Designing a nanobody against a TfoX N-terminal domain-containing protein

The target, a TfoX N-terminal domain-containing protein from Actinomycetes: MAYDEQLAARVRELVPPGTAETRMFGGLAFMVNTHMALSLSGDGLLVRVDDPEAAAARGAEEMRMGERVMTGFMRVPAAALATDDALAGWVGPAVAEAQATPPKVRKTPKTPRRPKGSDKNG

The starting nanobody: QVQLQESGGGLVQAGGSLRLSCKASGITFSIALVTWYRQAPGKERELVALIYLKDYIKTVDSVKGRFTISRDNVQNTVYLEMNNLKPEDTAVYYCNAQVLRERQDYWGQGTQVTVSS

Predicted structure:
């Protein structure tokens, strides 16, 4: 199953430079700070949310994987993503939430600050 | 040339307040993920608060209700307003910016905050 390439391009304009992309179940996941912030699923998005009730009031829907409700994520249909402002309203909070979540396992180099060799050599 | 400059740190008594500023040149904060980190001696650097795009804000639980992050797009400056400071807030505070469509993030040099009992 392919994902919506045009939607992917729009999301890429709204995620930080360190965001990794991972193919998952025919979709495309955007990884921020070792966590999935959002993924493309069908013609819509699956987005990380802090407050599911607030997200539902904005038109997001519960996401189920079989019988299981996917905790911390909600589905946003394509109709709710038509404008760039609408898309940013879903992508921005998802990125912020993922960035603020402590990284899983200490494999991410995102927090280290190290002397730049180019400064010394340059 | 991109530069981030933190200011506003200093020595303050417990219960006091400070306002940190991170002023940017060469980039635009309205299209950046701007994060305040802190690092106490002997500890890992930790995220404190962040602001992204249309004021999407997250603040970690340990400082929630005491610290407020904000952005002034005209001054191209992000603030961290710190109230009811505690000795455990003592650290060097760093500003980080991840700007959309750029390939690297930017760091300030840090500003020291010292909270005495």
């Amino acid at each position: 199953m392919a994902y919506d390439e045009q939607l992917a391009a729009r999301v890429r304009e709204l995620v930080p430079p360190g965001t990794a992309e991972t193919r998952m179940f025919g979709g495309l996941a955007f990884m921020v700070n070792t966590h999935m912030a959002l993924s493309l699923s069908g013609d819509g998005l699956l987005v990380r949310v802090d407050d599911p009730e607030a997200a539902a009031a904005r038109g997001a829907e519960e996401m189920r994987m079989g019988e299981r409700v996917m905790t911390g994520f909600m589905r946003v249909p394509a109709a709710a993503l038509a404008t760039d402002d609408a898309l940013a309203g879903w992508v921005g909070p998802a990125v912020a939430e993922a960035q603020a979540t402590p990284p899983k396992v200490r494999k991410t180099p995102k927090t280290p600050r190290r002397p730049k060799g180019s400064d010394k050599n340059g | 040339q991109v530069q981030l400059q933190e200011s506003g740190g200093g020595l303050v008594q417990a219960g006091g307040s400070l306002r940190l500023s991170c002023k940017a040149s060469g980039i635009t904060f309205s299209i950046a993920l701007v994060t305040w980190y802190r690092q106490a001696p002997g500890k890992e650097r930790e995220l404190v608060a962040l602001i992204y795009l249309k004021d999407y804000i997250k603040t970690v639980d340990s400082v929630k209700g005491r610290f407020t992050i904000s952005r002034d797009n005209v001054q191209n400056t992000v603030y961290l307003e710190m109230n009811n400071l505690k000795p455990e807030d003592t650290a060097v505070y760093y500003c980080n910016a991840q700007v959309l469509r750029e390939r690297q993030d930017y760091w300030g040099q840090g500003t020291q905050v010292t909270v005495s009992s």

The site combined a helix-to-loop stretch of the target, from Arg12 to Pro17, with a helical face running from Asp85 to Ala100 and nearby loop residues such as Asp50. Much of it offered small or nonpolar side chains, with acidic ones around them. Residues are numbered sequentially along each chain, without an antibody numbering scheme. All structures and binding outcomes described here were computed, not measured.

In the starting model, the binder's CDR2 lay along the helical face, its CDR3 met target residues Glu13 to Pro17, and Leu33 of CDR1 sat between the two regions. Each variant was made from the running best, initially this starting design, and compared with it.

The L33M variant was predicted to bind about as well as the start. The binder's Leu33 rested against target Pro16 and Gln99, and methionine touched the same pair. The two side chains are nonpolar and similar in volume, which probably made them interchangeable here. Leucine was kept.

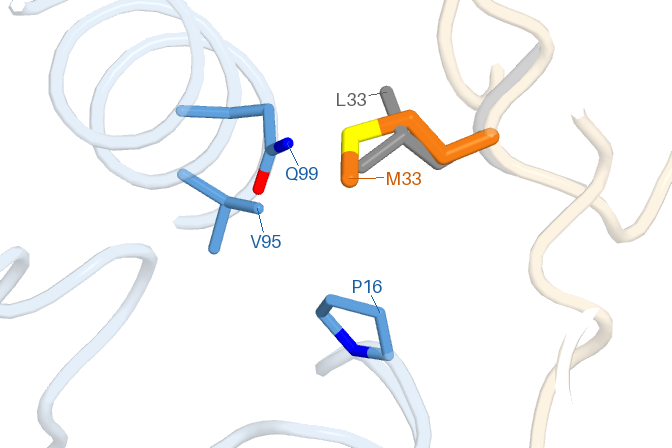
L33M beside target Pro16, Val95 and Gln99, with the old side chain in gray, the new one in orange and target residues in blue. Only one of the repeated predictions is pictured each time, with dashes for its possible hydrogen bonds; the discussion ignores those that don't recur across predictions.

Y56P, in CDR2, was predicted to impair binding severely. The binder's Tyr56 had covered target Ala88, Gly92 and Pro93, and the variant could not be placed reliably on the target. Proline restricts the backbone and lacks an amide hydrogen, so it may have distorted the loop as well as removing the ring's contacts.

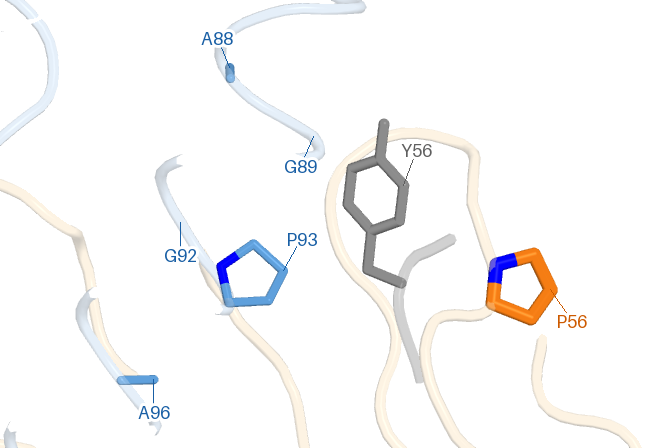
Y56P with target Ala88, Gly92 and Pro93.

A variant combining L100F, R101K and E102M in CDR3 was predicted to bind much more weakly. Before the change, the binder's Leu100 lay against target Leu14 and Val15, Arg101 formed a salt bridge with Glu13, and Glu102 only grazed Pro17. No dependable model of the new complex emerged, and the loss could not be assigned to any one mutation.

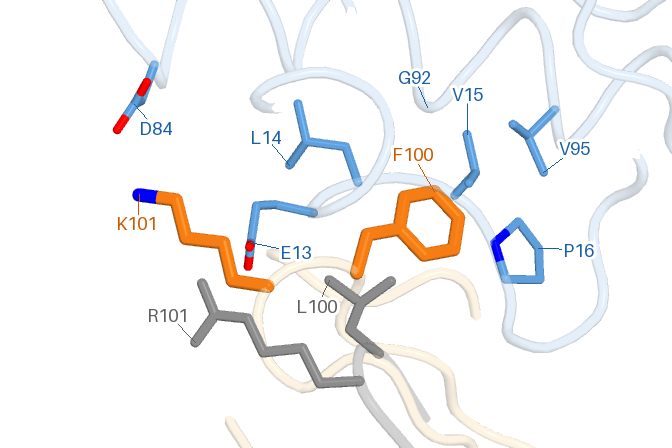
L100F and R101K near target Glu13, Leu14 and Val15.

With K54R, in CDR2, the nanobody was predicted to bind much more tightly. Lysine and arginine both formed a salt bridge with target Asp85, but the binder shifted on the surface. Its Leu53 gained contact with target Leu14 and Gly92, and its Tyr56 moved from Gly92 toward Ala96, while Leu33 lost Pro16 and Lys58 lost Ala96. Arginine's longer reach and broad guanidinium group may have allowed a better seating with the charge pair intact. This variant became the running best.

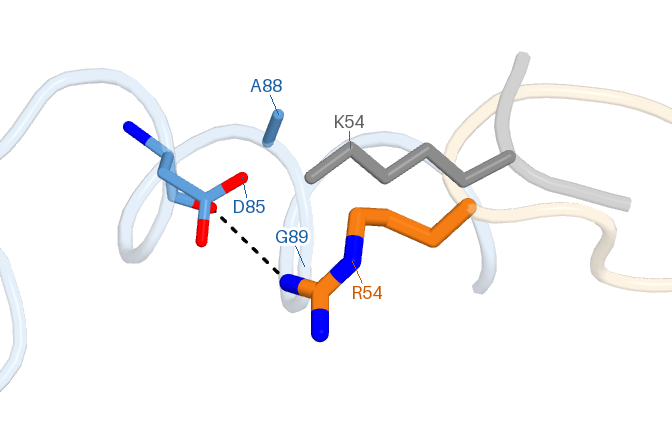
K54R with target Asp85, Ala88 and Gly89.

Together, Y56S, K58R and V99D were predicted to improve binding. In the shifted complex, the binder's Tyr56 had touched target Pro93, Ala96 and Glu97 and hydrogen-bonded to Glu97, whereas serine touched only Pro93. Arg58 kept lysine's salt bridges to target Asp50 and Glu97, reached Ala96 and added a hydrogen bond to the backbone of Pro93. Binder position 99, in CDR3, merely brushed Pro17 as either valine or aspartate.

The binder moved again, bringing its Leu33 and Tyr52 against target Pro16 and its Arg54 against Ala88, while its Tyr37 lost a hydrogen bond to Gln99. The small serine may have made room for Arg58, although no mutation was isolated. All three were carried forward in the running best.

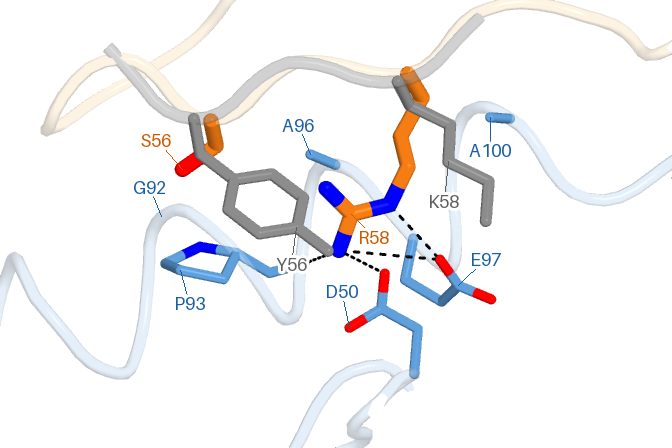
K58R and Y56S with target Asp50, Pro93, Ala96 and Glu97.

On this new background, L33M was predicted to be harmless, with no clear gain. Methionine again reproduced leucine's contacts with target Pro16 and Gln99, and the running best stayed as it was.

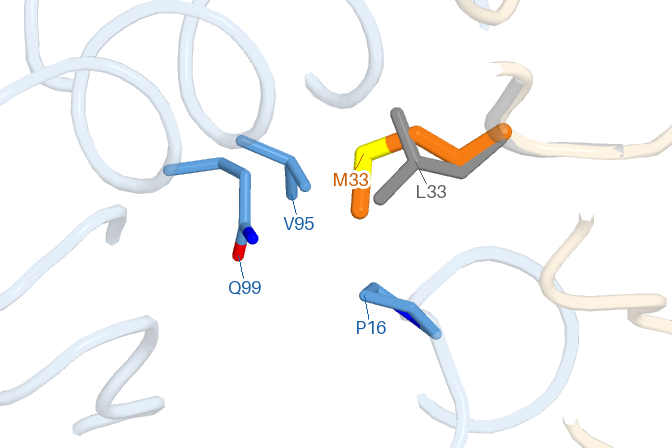
L33M near target Pro16 and Gln99, with the old binder laid onto the new pose.

L33S was predicted to bind far worse. Serine lost target Pro16 and scarcely reached Gln99. The binder's Gln98 also left Pro16 and formed a hydrogen bond with target Gln99. Given the results with methionine, the position appeared to need enough nonpolar bulk to span both target residues.

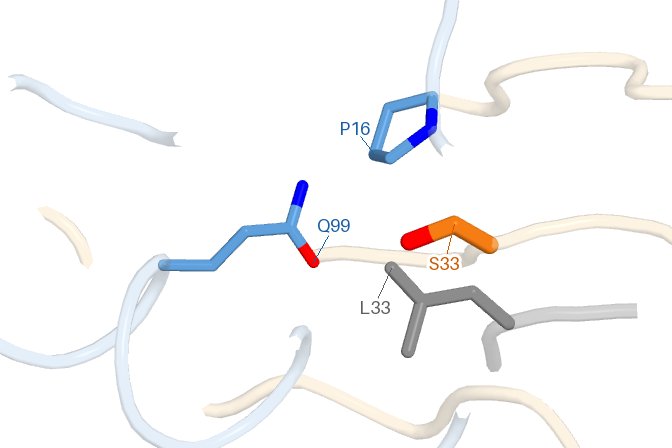
L33S with target Pro16 and Gln99.

The combination of L33Y, Y52I and Q98F was predicted to be very harmful. All three original binder residues had touched target Pro16. Tyr52 had also lain against Gly92 and Val95 and hydrogen-bonded to the backbone of Leu14, a bond that an isoleucine side chain cannot make. Two new aromatic rings might have crowded the proline, but the modelled placement was too uncertain to show this or to separate the mutations.

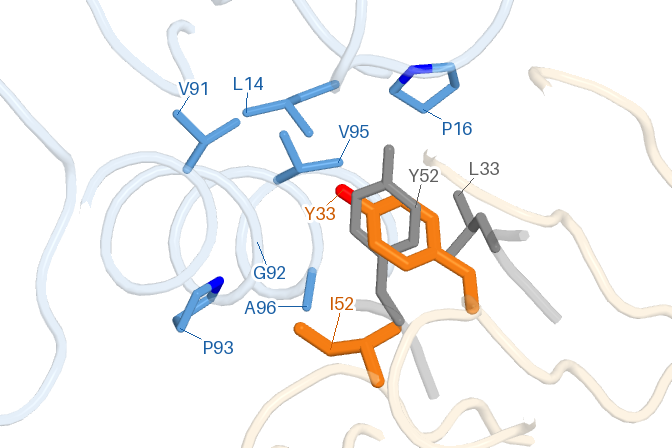
Y52I and L33Y near target Leu14, Pro16, Gly92 and Val95.

A variant carrying L50N, Y52W and R103M was predicted to bind much more weakly. The binder's Leu50 had covered target Ala96, Gln99 and Ala100, and its Arg103 had lain against Pro17 while hydrogen-bonding to the backbone of Val15 and Pro16. The mutations put a polar group on a largely nonpolar patch, replaced the phenol of Tyr52 with a larger ring and removed arginine's hydrogen-bond donors. Any of these could have mattered, and no trustworthy binding geometry was found.

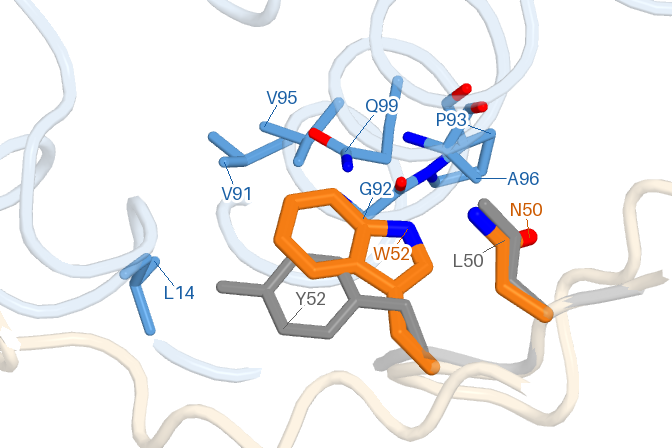
Y52W and L50N near target Leu14, Val95, Ala96 and Gln99, with the variant laid onto the earlier design's pose.

Introducing L33I, Y52L and S56W was predicted to impair binding greatly. Binder Ile33 kept target Pro16 but lost Gln99. Leu52 touched Gly92 and Ala96, giving up Pro16, Val95 and the hydrogen bond to Leu14, while Trp56 reached only Pro93, as serine had. The binder shifted, and its Leu50, Leu53 and Arg54 lost contact with target Ala100, Leu14 and Ala88, respectively. New hydrogen bonds from binder Gln98 to target Gln99 and from Arg103 to the backbone of Arg12 evidently did not compensate. The share of each mutation remained unknown.

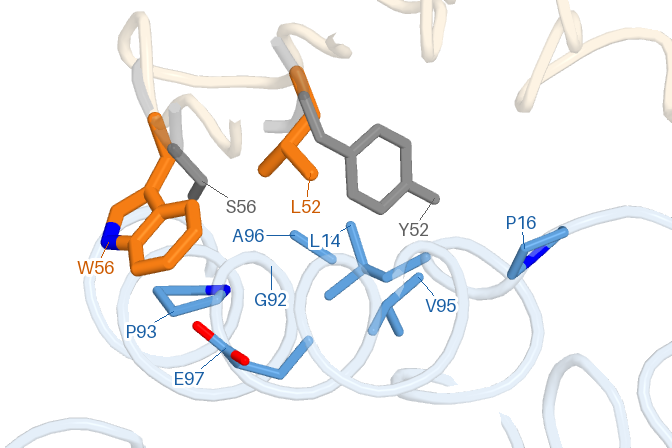
Y52L and S56W with target Leu14, Pro16, Gly92, Pro93 and Ala96.

R58E was predicted to bind far worse. Glutamate still lay against target Ala96, Glu97 and Ala100, but it placed a negative charge beside Asp50 and Glu97, where arginine had formed salt bridges. The hydrogen bond to the backbone of Pro93 also disappeared. Since lysine had paired with the same acids, positive charge seemed to be the main requirement.

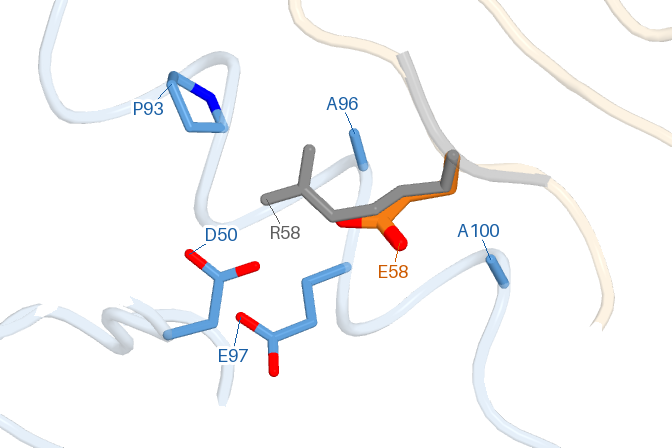
R58E with target Asp50, Pro93 and Glu97.

D105E, in CDR3, was predicted to be helpful. Neither aspartate nor the slightly longer glutamate made a persistent contact with the target, so the contacts did not explain the gain. The mutation was retained in the new running best.

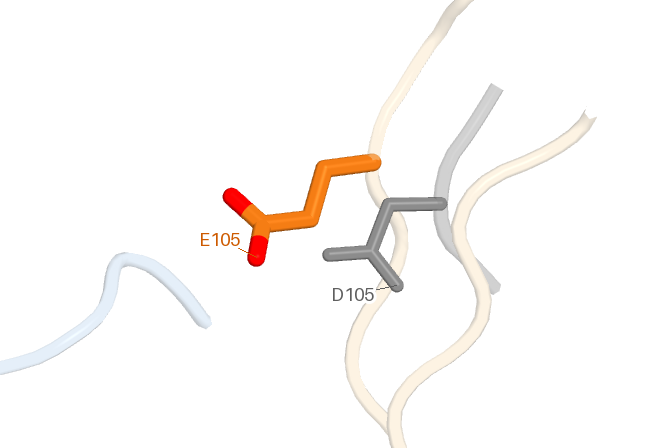
D105E, with no target residue close enough to be drawn.

With S56R, the nanobody was predicted to bind much more weakly. Arginine kept serine's contact with target Pro93 and added Ala96, but the binder's Arg54 lost Ala88 and its Arg58 lost the hydrogen bond to Pro93. A third arginine may have crowded or repelled its two neighbours. Size alone was an incomplete explanation, since tyrosine had been accommodated here when position 58 was lysine.

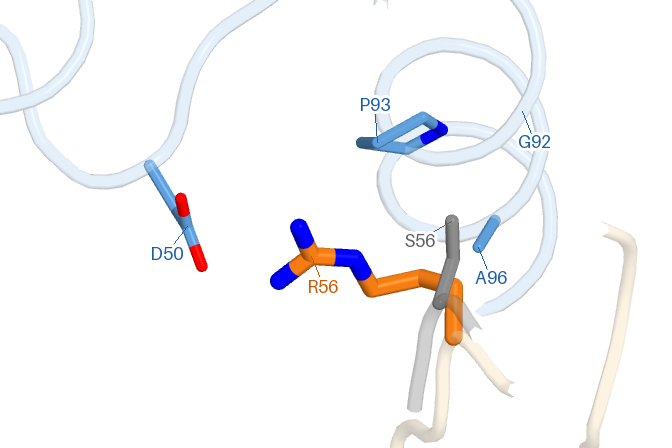
S56R with target Gly92, Pro93 and Ala96.

Repeated in the presence of Glu105, L33S was predicted to be very harmful. This time serine hydrogen-bonded to target Gln99, but it still lost Pro16. The binder's Gln98 again exchanged Pro16 for a hydrogen bond to Gln99, its Leu47 lost Gln99, and its Leu53 gained Gly92. The added polar contacts were apparently a poor substitute for leucine's nonpolar surface.

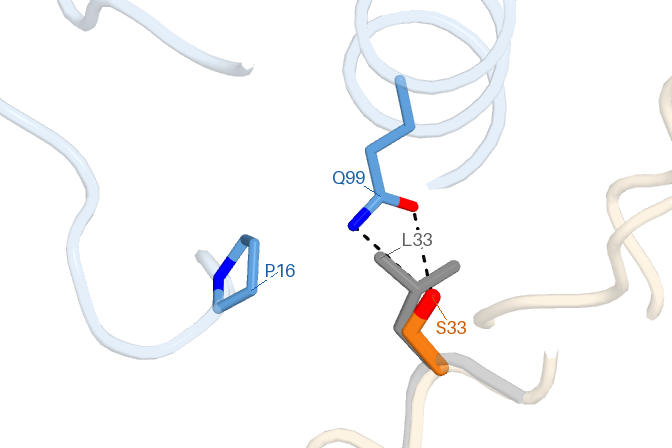
L33S on the Glu105 background, with target Pro16 and Gln99.

The Q98W variant was predicted to bind far worse. Tryptophan touched target Pro16 and Pro17 just as glutamine had, and the only contact lost was between binder Leu47 and target Gln99. The bulky ring may have disturbed the fit, but the contacts hardly accounted for so large an effect.

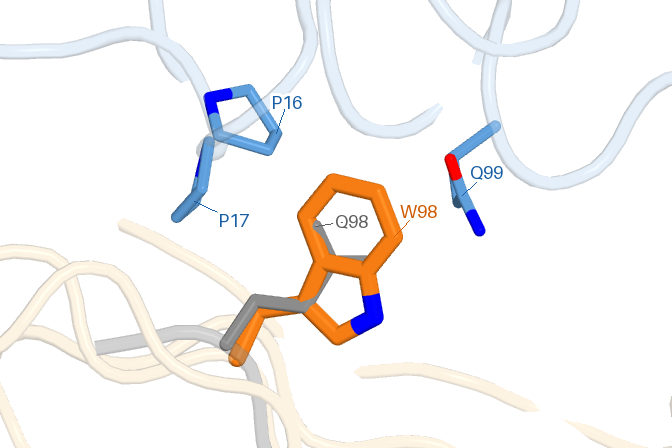
Q98W with target Pro16, Pro17 and Gln99.

Y52R was predicted to impair binding severely. The binder's Tyr52 had joined the two parts of the site, with its ring against target Pro16, Gly92 and Val95 and a hydrogen bond to the backbone of Leu14. The arginine variant found no reliable placement. Isoleucine, tryptophan and leucine had also fared poorly here, although only in combinations, suggesting that the spot suited tyrosine's particular pairing of a flat ring and a hydroxyl.

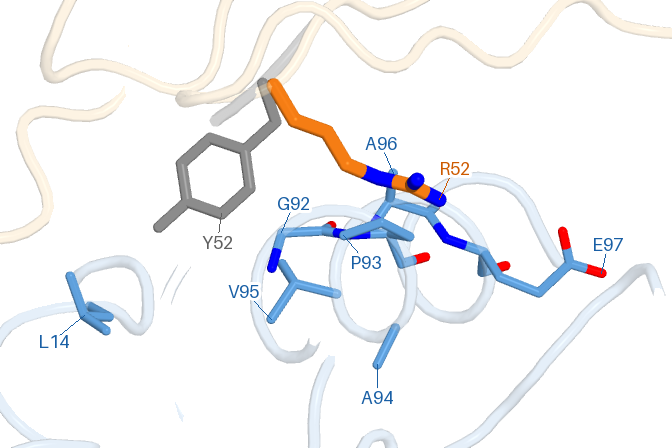
Y52R near target Leu14, Gly92 and Val95, with the variant laid onto the earlier design's pose.

The best design overall carried K54R, Y56S, K58R, V99D and D105E. It was predicted to bind far better than the start, and its interface was modelled with confidence.

Its sequence was: QVQLQESGGGLVQAGGSLRLSCKASGITFSIALVTWYRQAPGKERELVALIYLRDSIRTVDSVKGRFTISRDNVQNTVYLEMNNLKPEDTAVYYCNAQDLRERQEYWGQGTQVTVSS

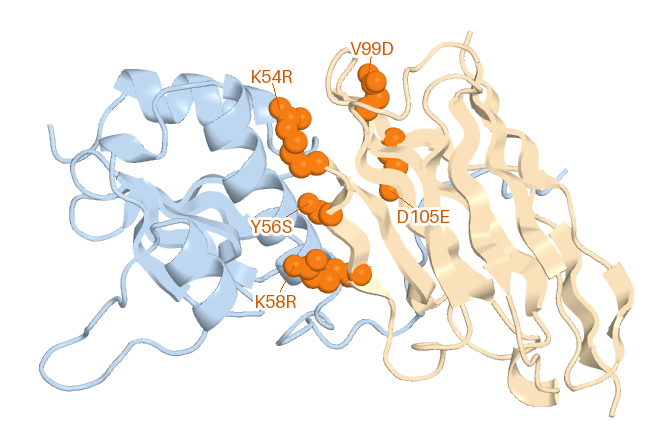
The whole final complex, with the target in pale blue, the binder in pale orange and the side chains that differ from the start as orange spheres.

For this target, the predictions favored positive binder side chains facing the acidic residues: arginine at 54 for Asp85, and a basic residue at 58, arginine in the best design, for Asp50 and Glu97. Between them, a small serine at 56 was compatible with both arginines. They also favored leucine or methionine at binder position 33, spanning target Pro16 and Gln99, and tyrosine at 52, covering Pro16, Gly92 and Val95 while bonding to the backbone of Leu14.

Glutamine at binder position 98 suited the target's Pro16 and Pro17, and glutamate at 105 was preferred to aspartate for reasons that remained unclear. Binder Leu50 and Leu100 supplied further nonpolar contact and Arg103 supplied backbone hydrogen bonds, although none of these three was tested alone. The predictions argued against serine at 33, arginine at 52, proline or arginine at 56, negative charge at 58 and tryptophan at 98.